# Single and paired edits to a minibinder against a thioredoxin domain-containing protein

The binder covered a patch of loops and short helical stretches on its target, a thioredoxin domain-containing protein. A tryptophan and a phenylalanine projected from neighbouring loops, surrounded by small nonpolar residues, threonines and several charged side chains.

Target sequence: MKNIPLIAFLVLLTSSAFSQHIRKVKITEVEEYIKNSDHPLVVNCWATWCAPCIEEIPYFMQTVKKYSDQKVELLLVSLDFTSSYPTKIQELVKRKNFEATFFWLNETNADYFCPKIDPKWDGTLPSTLFVNNNTGYRQFFGRPMTDRQVELEVKKLVGERK

Starting binder sequence: SVRERLRRLARGIEDPEFRSLIQQIAAKGDYDTLESAVRLVKAASESDSEEDLRLYIHFARMMLEAVQ

Predicted structure:
């Protein structure tokens, strides 16, 4: 008697699975997310136009997956312009098969938002913040990273001995 | 070449500060910098926001500093 509603419900669920959610945020919301994190967090700042950003992101995904039992989160914060949000970001994320938590930073004043992530950040991309509020670990890198460098930093982030 | 493409795109930039930064990047950049700058200029051309100009000028400035 309810066959049509059940079929329609299943179709809606599968349609939702094709669209990557990218959360629109102000810098203060990023600060709150980092402050309130109860697990190891890797915050990578990138943009769809940034070639070295796109090249390194697979290294972060691979390493974070290795430490999934320790709840390491990869947060990708896009600094793309409003015209790229959400569609152009979604298209690239799908094409590159990126898997992470996705924010889009709705800010235009780098002198305002950069120091709120780290005082060493001048807006250079890519940049990465490693933070674990449980241990107090915090390191910032305003440069591209190799797969080996990412692995070494995630090991420190989770407190694993070399 | 990606350098020639960037030089061509730079001639179409209306804002003189942004144009100058992109022209300097075109002269000095390595392949990855040039590719990023091409994408940046294309993304900037699609923006109608005057506030975005401040941001993509900032990114161009950071790219130029990295290659100097």
């Amino acid at each position: 008697m309810k066959n049509i509603p059940l079929i329609a419900f299943l179709v809606l669920l599968t349609s939702s699975a094709f669209s990557q959610h990218i959360r629109k945020v102000k810098i203060t919301e990023v600060e709150e997310y980092i402050k309130n994190s109860d697990h190891p967090l890797v915050v990578n700042c990138w943009a769809t136009w940034c070639a070295p950003c796109i090249e390194e992101i697979p290294y972060f995904m691979q390493t974070v997956k290795k430490y999934s039992d320790q709840k390491v989160e990869l947060l990708l914060v896009s600094l793309d312009f409003t015209s790229s949000y959400p569609t152009k970001i979604q298209e690239l994320v799908k094409r590159k098969n990126f898997e992470a938590t996705f924010f889009w930073l709705n800010e235009t004043n780098a002198d305002y938002f950069c120091p709120k992530i780290d005082p060493k950040w001048d807006g250079t991309l890519p940049s990465t913040l490693f933070v674990n509020n449980n241990t107090g670990y915090r390191q910032f890198f305003g440069r591209p990273m190799t797969d080996r460098q990412v692995e070494l930093e995630v090991k420190k982030l989770v407190g694993e001995r070399k | 070449s990606v350098r020639e493409r960037l030089r061509r795109l730079a001639r179409g930039i209306e804002d003189p500060e942004f144009r100058s930064l992109i022209q300097q990047i075109a002269a000095k950049g390595d392949y990855d910098t040039l590719e990023s700058a091409v994408r940046l200029v294309k993304a900037a051309s699609e923006s109608d926001s005057e506030e975005d100009l401040r941001l993509y000028i900032h990114f161009a400035r950071m790219m130029l500093e990295a290659v100097q």

The 68-residue minibinder met this surface with its third and fourth helices. Helix 3 ran past target Glu55, Ala51, Trp49, Phe81 and Lys88, while helix 4 lay across the same aromatic pair and reached target Thr108 and Asp122. All structures were predicted, and each effect on binding was a computational judgement of the modelled interface, not a measurement. Each step edited the parent, meaning the best design up to that point.

## 1. Arg54Phe

Binder Arg54, in helix 4, rested against target Asn109 and was replaced by phenylalanine. The variant was predicted to bind less strongly than the parent. The new ring only grazed target Thr108, and the Asn109 contact was gone. A long, flexible, polar side chain probably suited this polar loop better than a rigid ring did. Arg54 was retained.

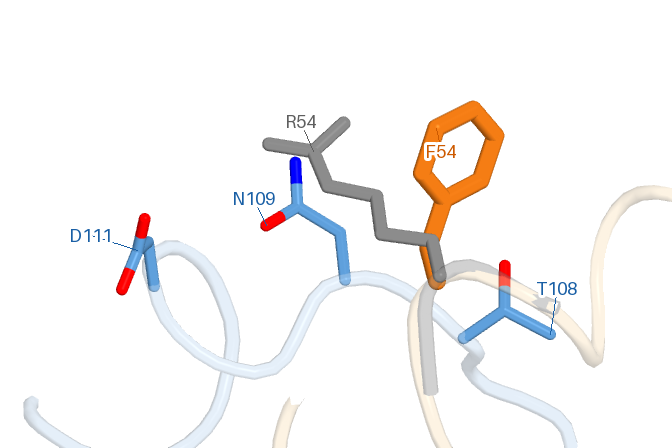
Arg54Phe near target Thr108, Asn109 and Asp111, with the old side chain in gray, the new one in orange and target residues in blue. These views use one predicted model apiece and draw its polar contacts as dashes; the text follows the consensus of the predictions, so the two can differ.

## 2. Asp32Met

Methionine replaced binder Asp32 in helix 3, whose negative charge sat close to that of target Glu55. The computed binding call was a gain. Met32 lay against target Ala51, Pro52 and Glu55, so the edit probably both relieved charge repulsion and covered a small nonpolar patch. This variant became the parent.

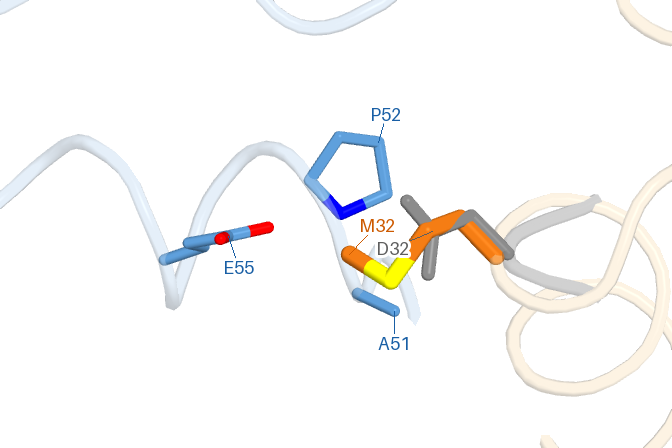
Asp32Met beside target Ala51, Pro52 and Glu55.

## 3. Asp52Glu

Binder Asp52, in helix 4, made only glancing contact with target Phe81 and Thr108. Lengthening it to glutamate yielded a tighter predicted binder. Glu52 leaned on Phe81 and hydrogen-bonded to both the backbone and the side chain of target Thr82. With the charge unchanged, the extra methylene group apparently supplied the reach that the carboxylate needed. The edit was carried forward.

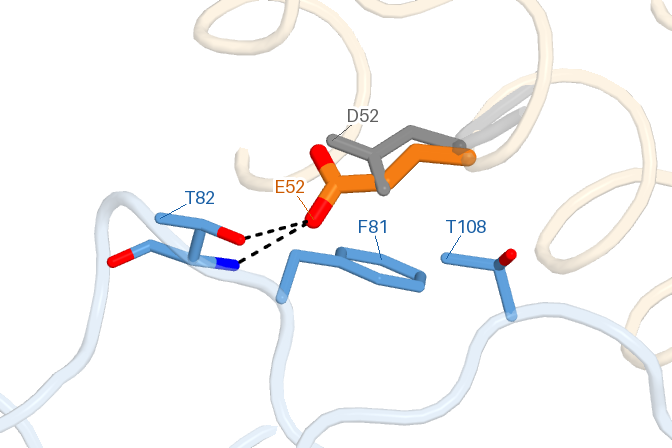
Asp52Glu with target Phe81, Thr82 and Thr108.

## 4. Arg5Glu

This edit reversed the charge of binder Arg5, a helix 1 residue with no persistent target contact. The prediction, in short, was likely no change. Glu5 also stayed clear of the target, presumably too far away for its charge to matter. The parent was kept.

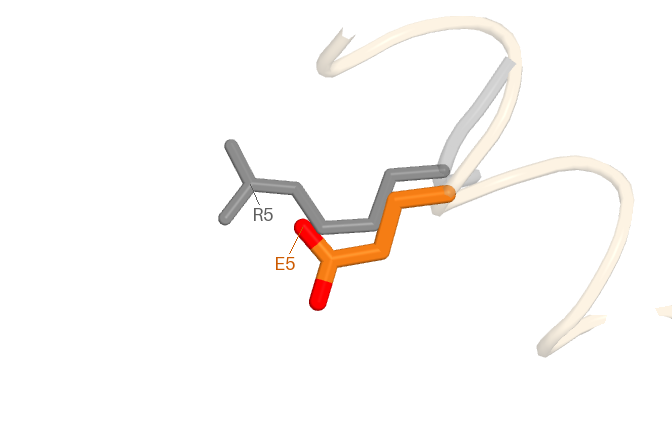
Arg5Glu, with no target residue near enough to be drawn.

## 5. Glu35Ile

Binder Glu35, in helix 3, touched target Ala51 and was changed to isoleucine. The variant was predicted to bind about as strongly as the parent. Ile35 met the same alanine and found no further partner, suggesting that the aliphatic part of glutamate already served this small contact. The edit was not adopted at this step.

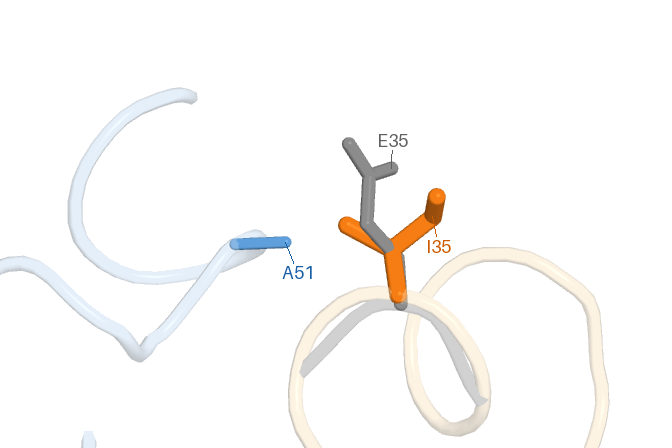
Glu35Ile next to target Ala51.

## 6. Glu35His and Glu52Asp

Histidine replaced binder Glu35, which touched target Ala51, while aspartate replaced binder Glu52, which contacted target Phe81 and hydrogen-bonded to Thr82. The computed call for the pair was a large loss. His35 only brushed Ala51, and Asp52 stayed against Phe81 but no longer bonded to Thr82. Step 3 suggested that shortening residue 52 contributed, although a further cost from His35 could not be excluded. Neither edit was kept.

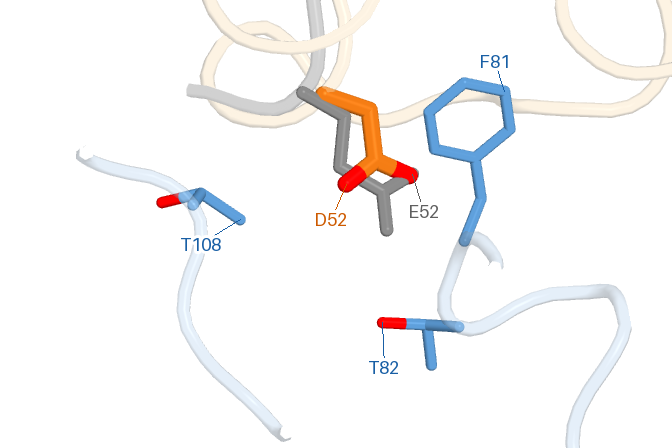
Glu52Asp with target Phe81, Thr82 and Thr108.

## 7. Met32Leu

Binder Met32 covered target Ala51, Pro52 and Glu55. Exchanging it for leucine yielded a binder modelled as roughly equivalent to the parent. Leu32 held on to Pro52 and Glu55 but not Ala51. An uncharged, nonpolar side chain beside Glu55 therefore seemed to matter more than its exact shape. Met32 remained.

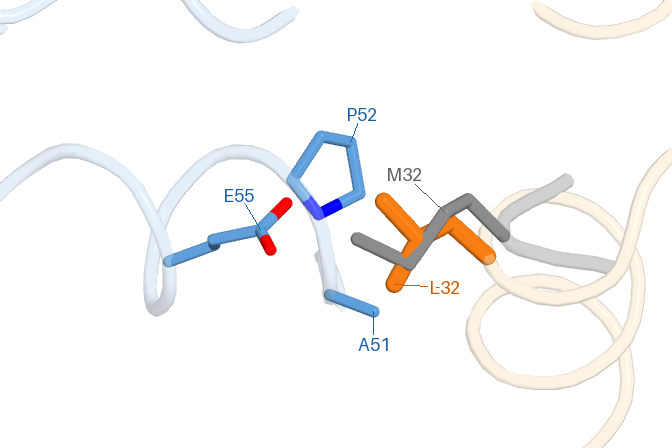
Met32Leu beside target Ala51, Pro52 and Glu55.

## 8. Glu52Ser

Serine took the place of binder Glu52, which lay against target Phe81 and hydrogen-bonded to Thr82. In brief, the prediction was much worse binding. Ser52 lost these interactions and only skimmed target Thr108. Serine can form hydrogen bonds, but like aspartate it was probably too short to make them with Thr82. The edit was dropped.

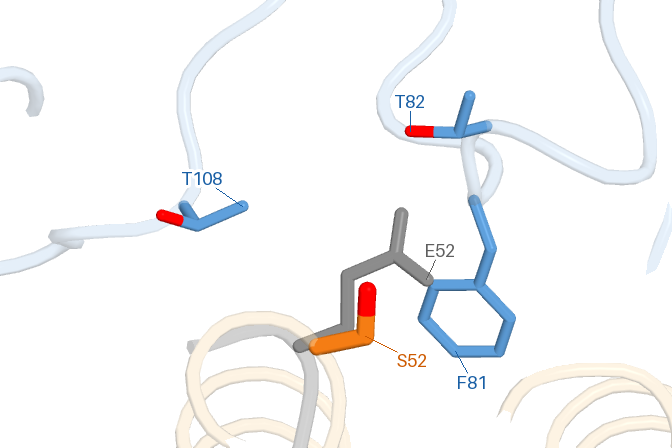
Glu52Ser with target Phe81, Thr82 and Thr108.

## 9. Tyr56Gln

Binder Tyr56, in helix 4, sat against target Phe81 and was replaced by glutamine. Predicted binding was about as strong as that of the parent. Gln56 still touched Phe81, which suggested that this contact did not depend on having an aromatic ring on the binder side. The parent was unchanged.

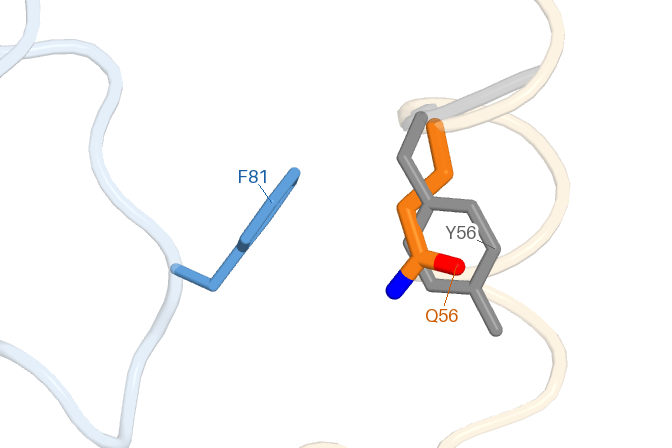
Tyr56Gln next to target Phe81.

## 10. Phe59Ile

Isoleucine replaced binder Phe59, whose ring extended from helix 4 to lie among target Trp49, Leu79 and Phe81. The computed binding call was a large loss. Ile59 reached only Trp49, and binder Leu55 also lost its contact with Phe81. Hydrophobic character alone was apparently insufficient: the broad ring probably bridged the two target loops and helped seat the neighbouring turn of the helix. Phe59 was retained.

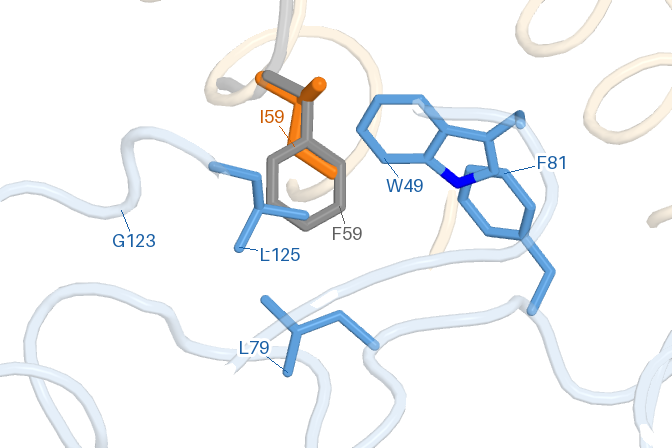
Phe59Ile among target Trp49, Leu79, Phe81, Gly123 and Leu125.

## 11. Leu55Ser

Binder Leu55, in helix 4, nestled against target Phe81, Thr108 and Phe113. Changing it to serine yielded a far looser predicted binder. Ser55 formed a hydrogen bond to the Thr108 backbone but touched neither phenylalanine. The new bond probably could not repay the loss of buried nonpolar surface, since water can satisfy such polar groups in the unbound proteins. Leu55 stayed.

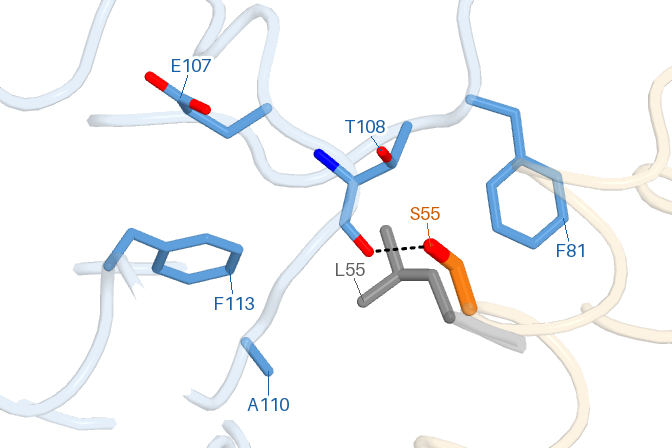
Leu55Ser among target Phe81, Glu107, Thr108, Ala110 and Phe113.

## 12. Glu35Ile and Tyr56Ala

Binder Glu35, which touched target Ala51, became isoleucine, and binder Tyr56, which touched target Phe81, became alanine. The prediction, in short, was likely better binding. Each new residue kept the partner of its predecessor, so the contacts did not explain the gain.

Glu35Ile alone had been neutral on the same parent in step 5, which pointed to Tyr56Ala, either by itself or in concert with Ile35. A very small side chain may have let helix 4 settle more comfortably against Phe81, in a way that the still sizeable glutamine of step 9 did not. Both edits were carried forward.

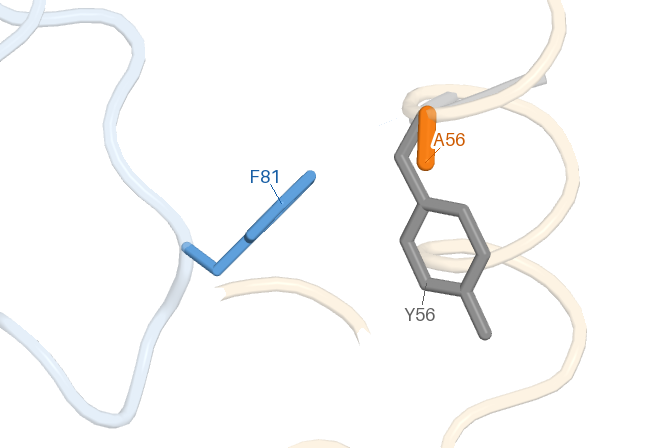
Tyr56Ala next to target Phe81.

## 13. Ala44Phe

Binder Ala44, in helix 3, scarcely reached target Phe81 and was enlarged to phenylalanine. The variant was expected to bind about as strongly as the parent. Phe44 made fuller contact with Phe81, but several binder residues already surrounded that ring, so there may have been little left to bury. The edit was set aside.

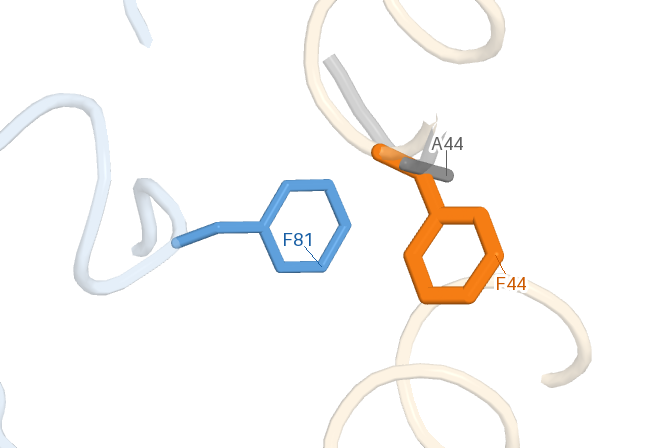
Ala44Phe next to target Phe81.

## 14. Glu51Tyr and His58Asn

Both edits fell in helix 4. Tyrosine replaced binder Glu51, which rested on target Thr108, and asparagine replaced binder His58, which touched target Ala110 and hydrogen-bonded to the backbone of target Asp122. The computed call was essentially no change. Tyr51 still met Thr108, while Asn58 kept the backbone bond and gave up Ala110. The preserved interactions may have been sufficient, although opposing effects of the two edits could also have cancelled. Neither was adopted.

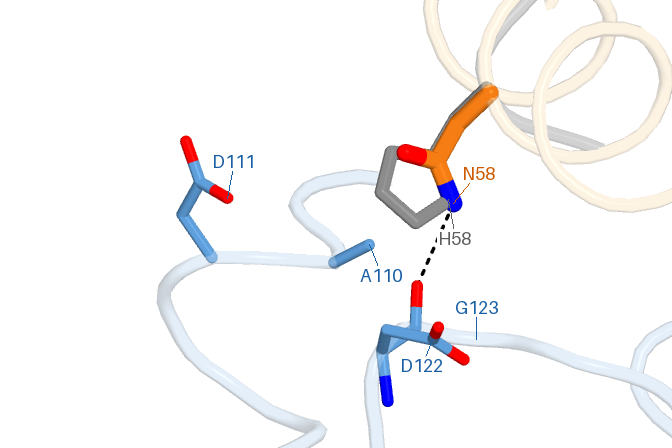
His58Asn with target Ala110, Asp111, Asp122 and Gly123.

## 15. Ala44Val

Binder Ala44 lay at the limit of contact with target Phe81. Replacing it with valine yielded a binder predicted to be on a par with the parent. Val44 sat against Phe81, as phenylalanine had in step 13, again suggesting that added nonpolar contact from this position was worth little. Ala44 remained.

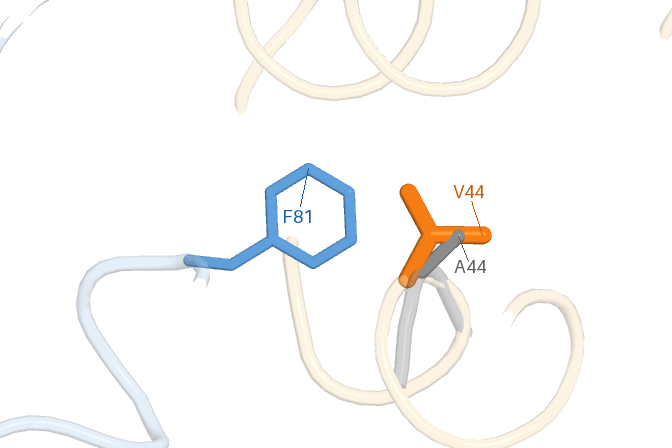
Ala44Val next to target Phe81.

## 16. Arg39Tyr

Tyrosine replaced binder Arg39, which lay along target Trp49 from helix 3. Put briefly, the prediction was likely no change. Tyr39 rested on the same tryptophan. Both side chains offer a flat group that can lie against an indole ring, which may explain why they were interchangeable. Arg39 was kept.

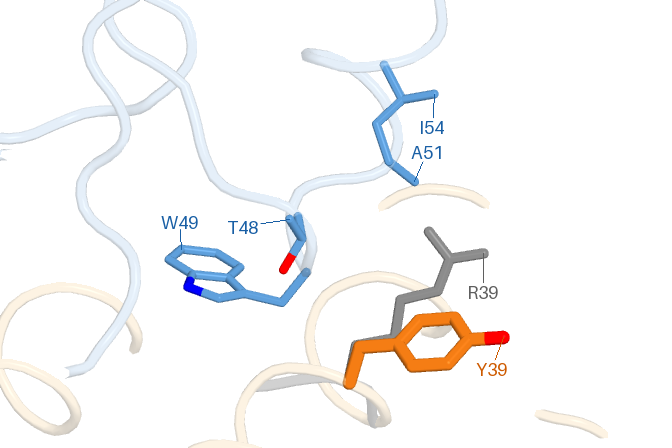
Arg39Tyr with target Thr48, Trp49, Ala51 and Ile54.

## 17. Glu52Lys

Binder Glu52, which touched target Phe81 and bonded to the backbone and side chain of Thr82, was changed to lysine. The variant was predicted to bind far less strongly than the parent. Lys52 contacted target Phe81 and Thr108 and still hydrogen-bonded to the Thr82 side chain, but the backbone bond was lost. A threonine hydroxyl can pair with a donor or an acceptor, whereas a backbone NH needs an acceptor, so lysine probably had the reach without the required chemistry. The edit was dropped.

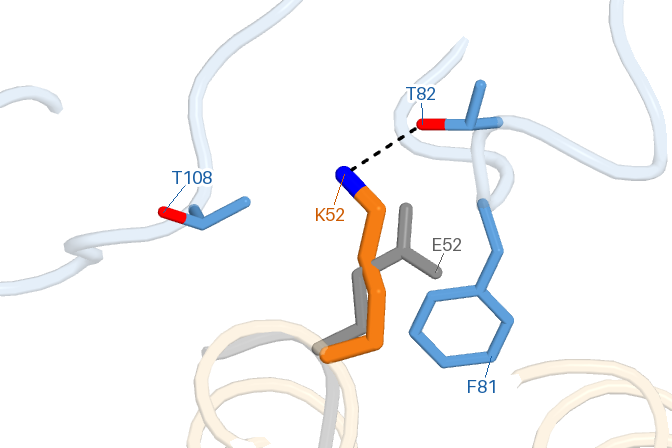
Glu52Lys with target Phe81, Thr82 and Thr108.

## 18. Ala43Met

Methionine replaced binder Ala43, a helix 3 residue that abutted target Phe81. The computed binding call was no appreciable change. Met43 spread across target Trp49, Asp80 and Phe81, while binder Leu40 and Phe59 both lost contact with Phe81. The larger side chain apparently traded existing contacts for new ones, and it was not adopted.

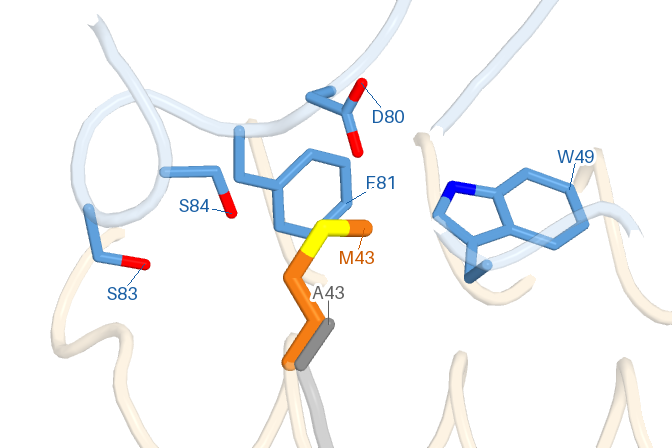
Ala43Met among target Trp49, Asp80, Phe81, Ser83 and Ser84.

## The resulting design

The best design overall came from step 12 and carried Asp32Met, Glu35Ile, Asp52Glu and Tyr56Ala. Its predicted binding was far better than that of the starting design, and its interface was modelled with confidence.

Final binder sequence: SVRERLRRLARGIEDPEFRSLIQQIAAKGDYMTLISAVRLVKAASESDSEEELRLAIHFARMMLEAVQ

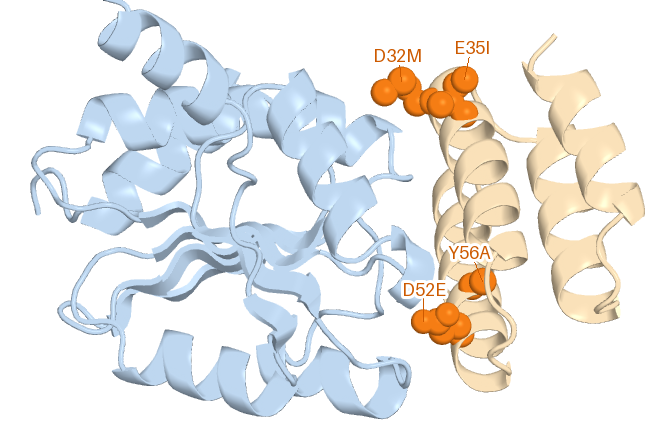
The whole final complex, with the target in pale blue, the binder in pale orange and the side chains that differ from the start as orange spheres.

## What the predictions favored against this target

The predictions favored a hydrophobic core on helix 4 with a precisely placed polar anchor beside it. Binder position 59 did best with an aromatic ring spanning target Trp49, Leu79 and Phe81, and position 55 with a sizeable nonpolar side chain against target Phe81 and Phe113. Position 52 called for glutamate, apparently because it could both reach target Thr82 and accept its hydrogen bonds. At position 32, methionine or leucine suited the patch by target Pro52 and Glu55, and at position 56 alanine was favored in the company of Ile35.

Binder positions 39, 43 and 44, and positions 51 and 58 as a pair, tolerated the replacements tried. Binder Ser36, Leu40, Glu46 and Met62 also contacted the target, Glu46 through a salt bridge to target Lys88, but their importance went untested, as did the like-charge pairing of binder Glu65 with target Asp122.

The changes to avoid, according to the predictions, were shrinking position 55 or 59, shortening position 52 or reversing its charge, placing an acid at position 32, and exchanging Arg54 for phenylalanine. Further bulk around target Phe81 brought no predicted benefit.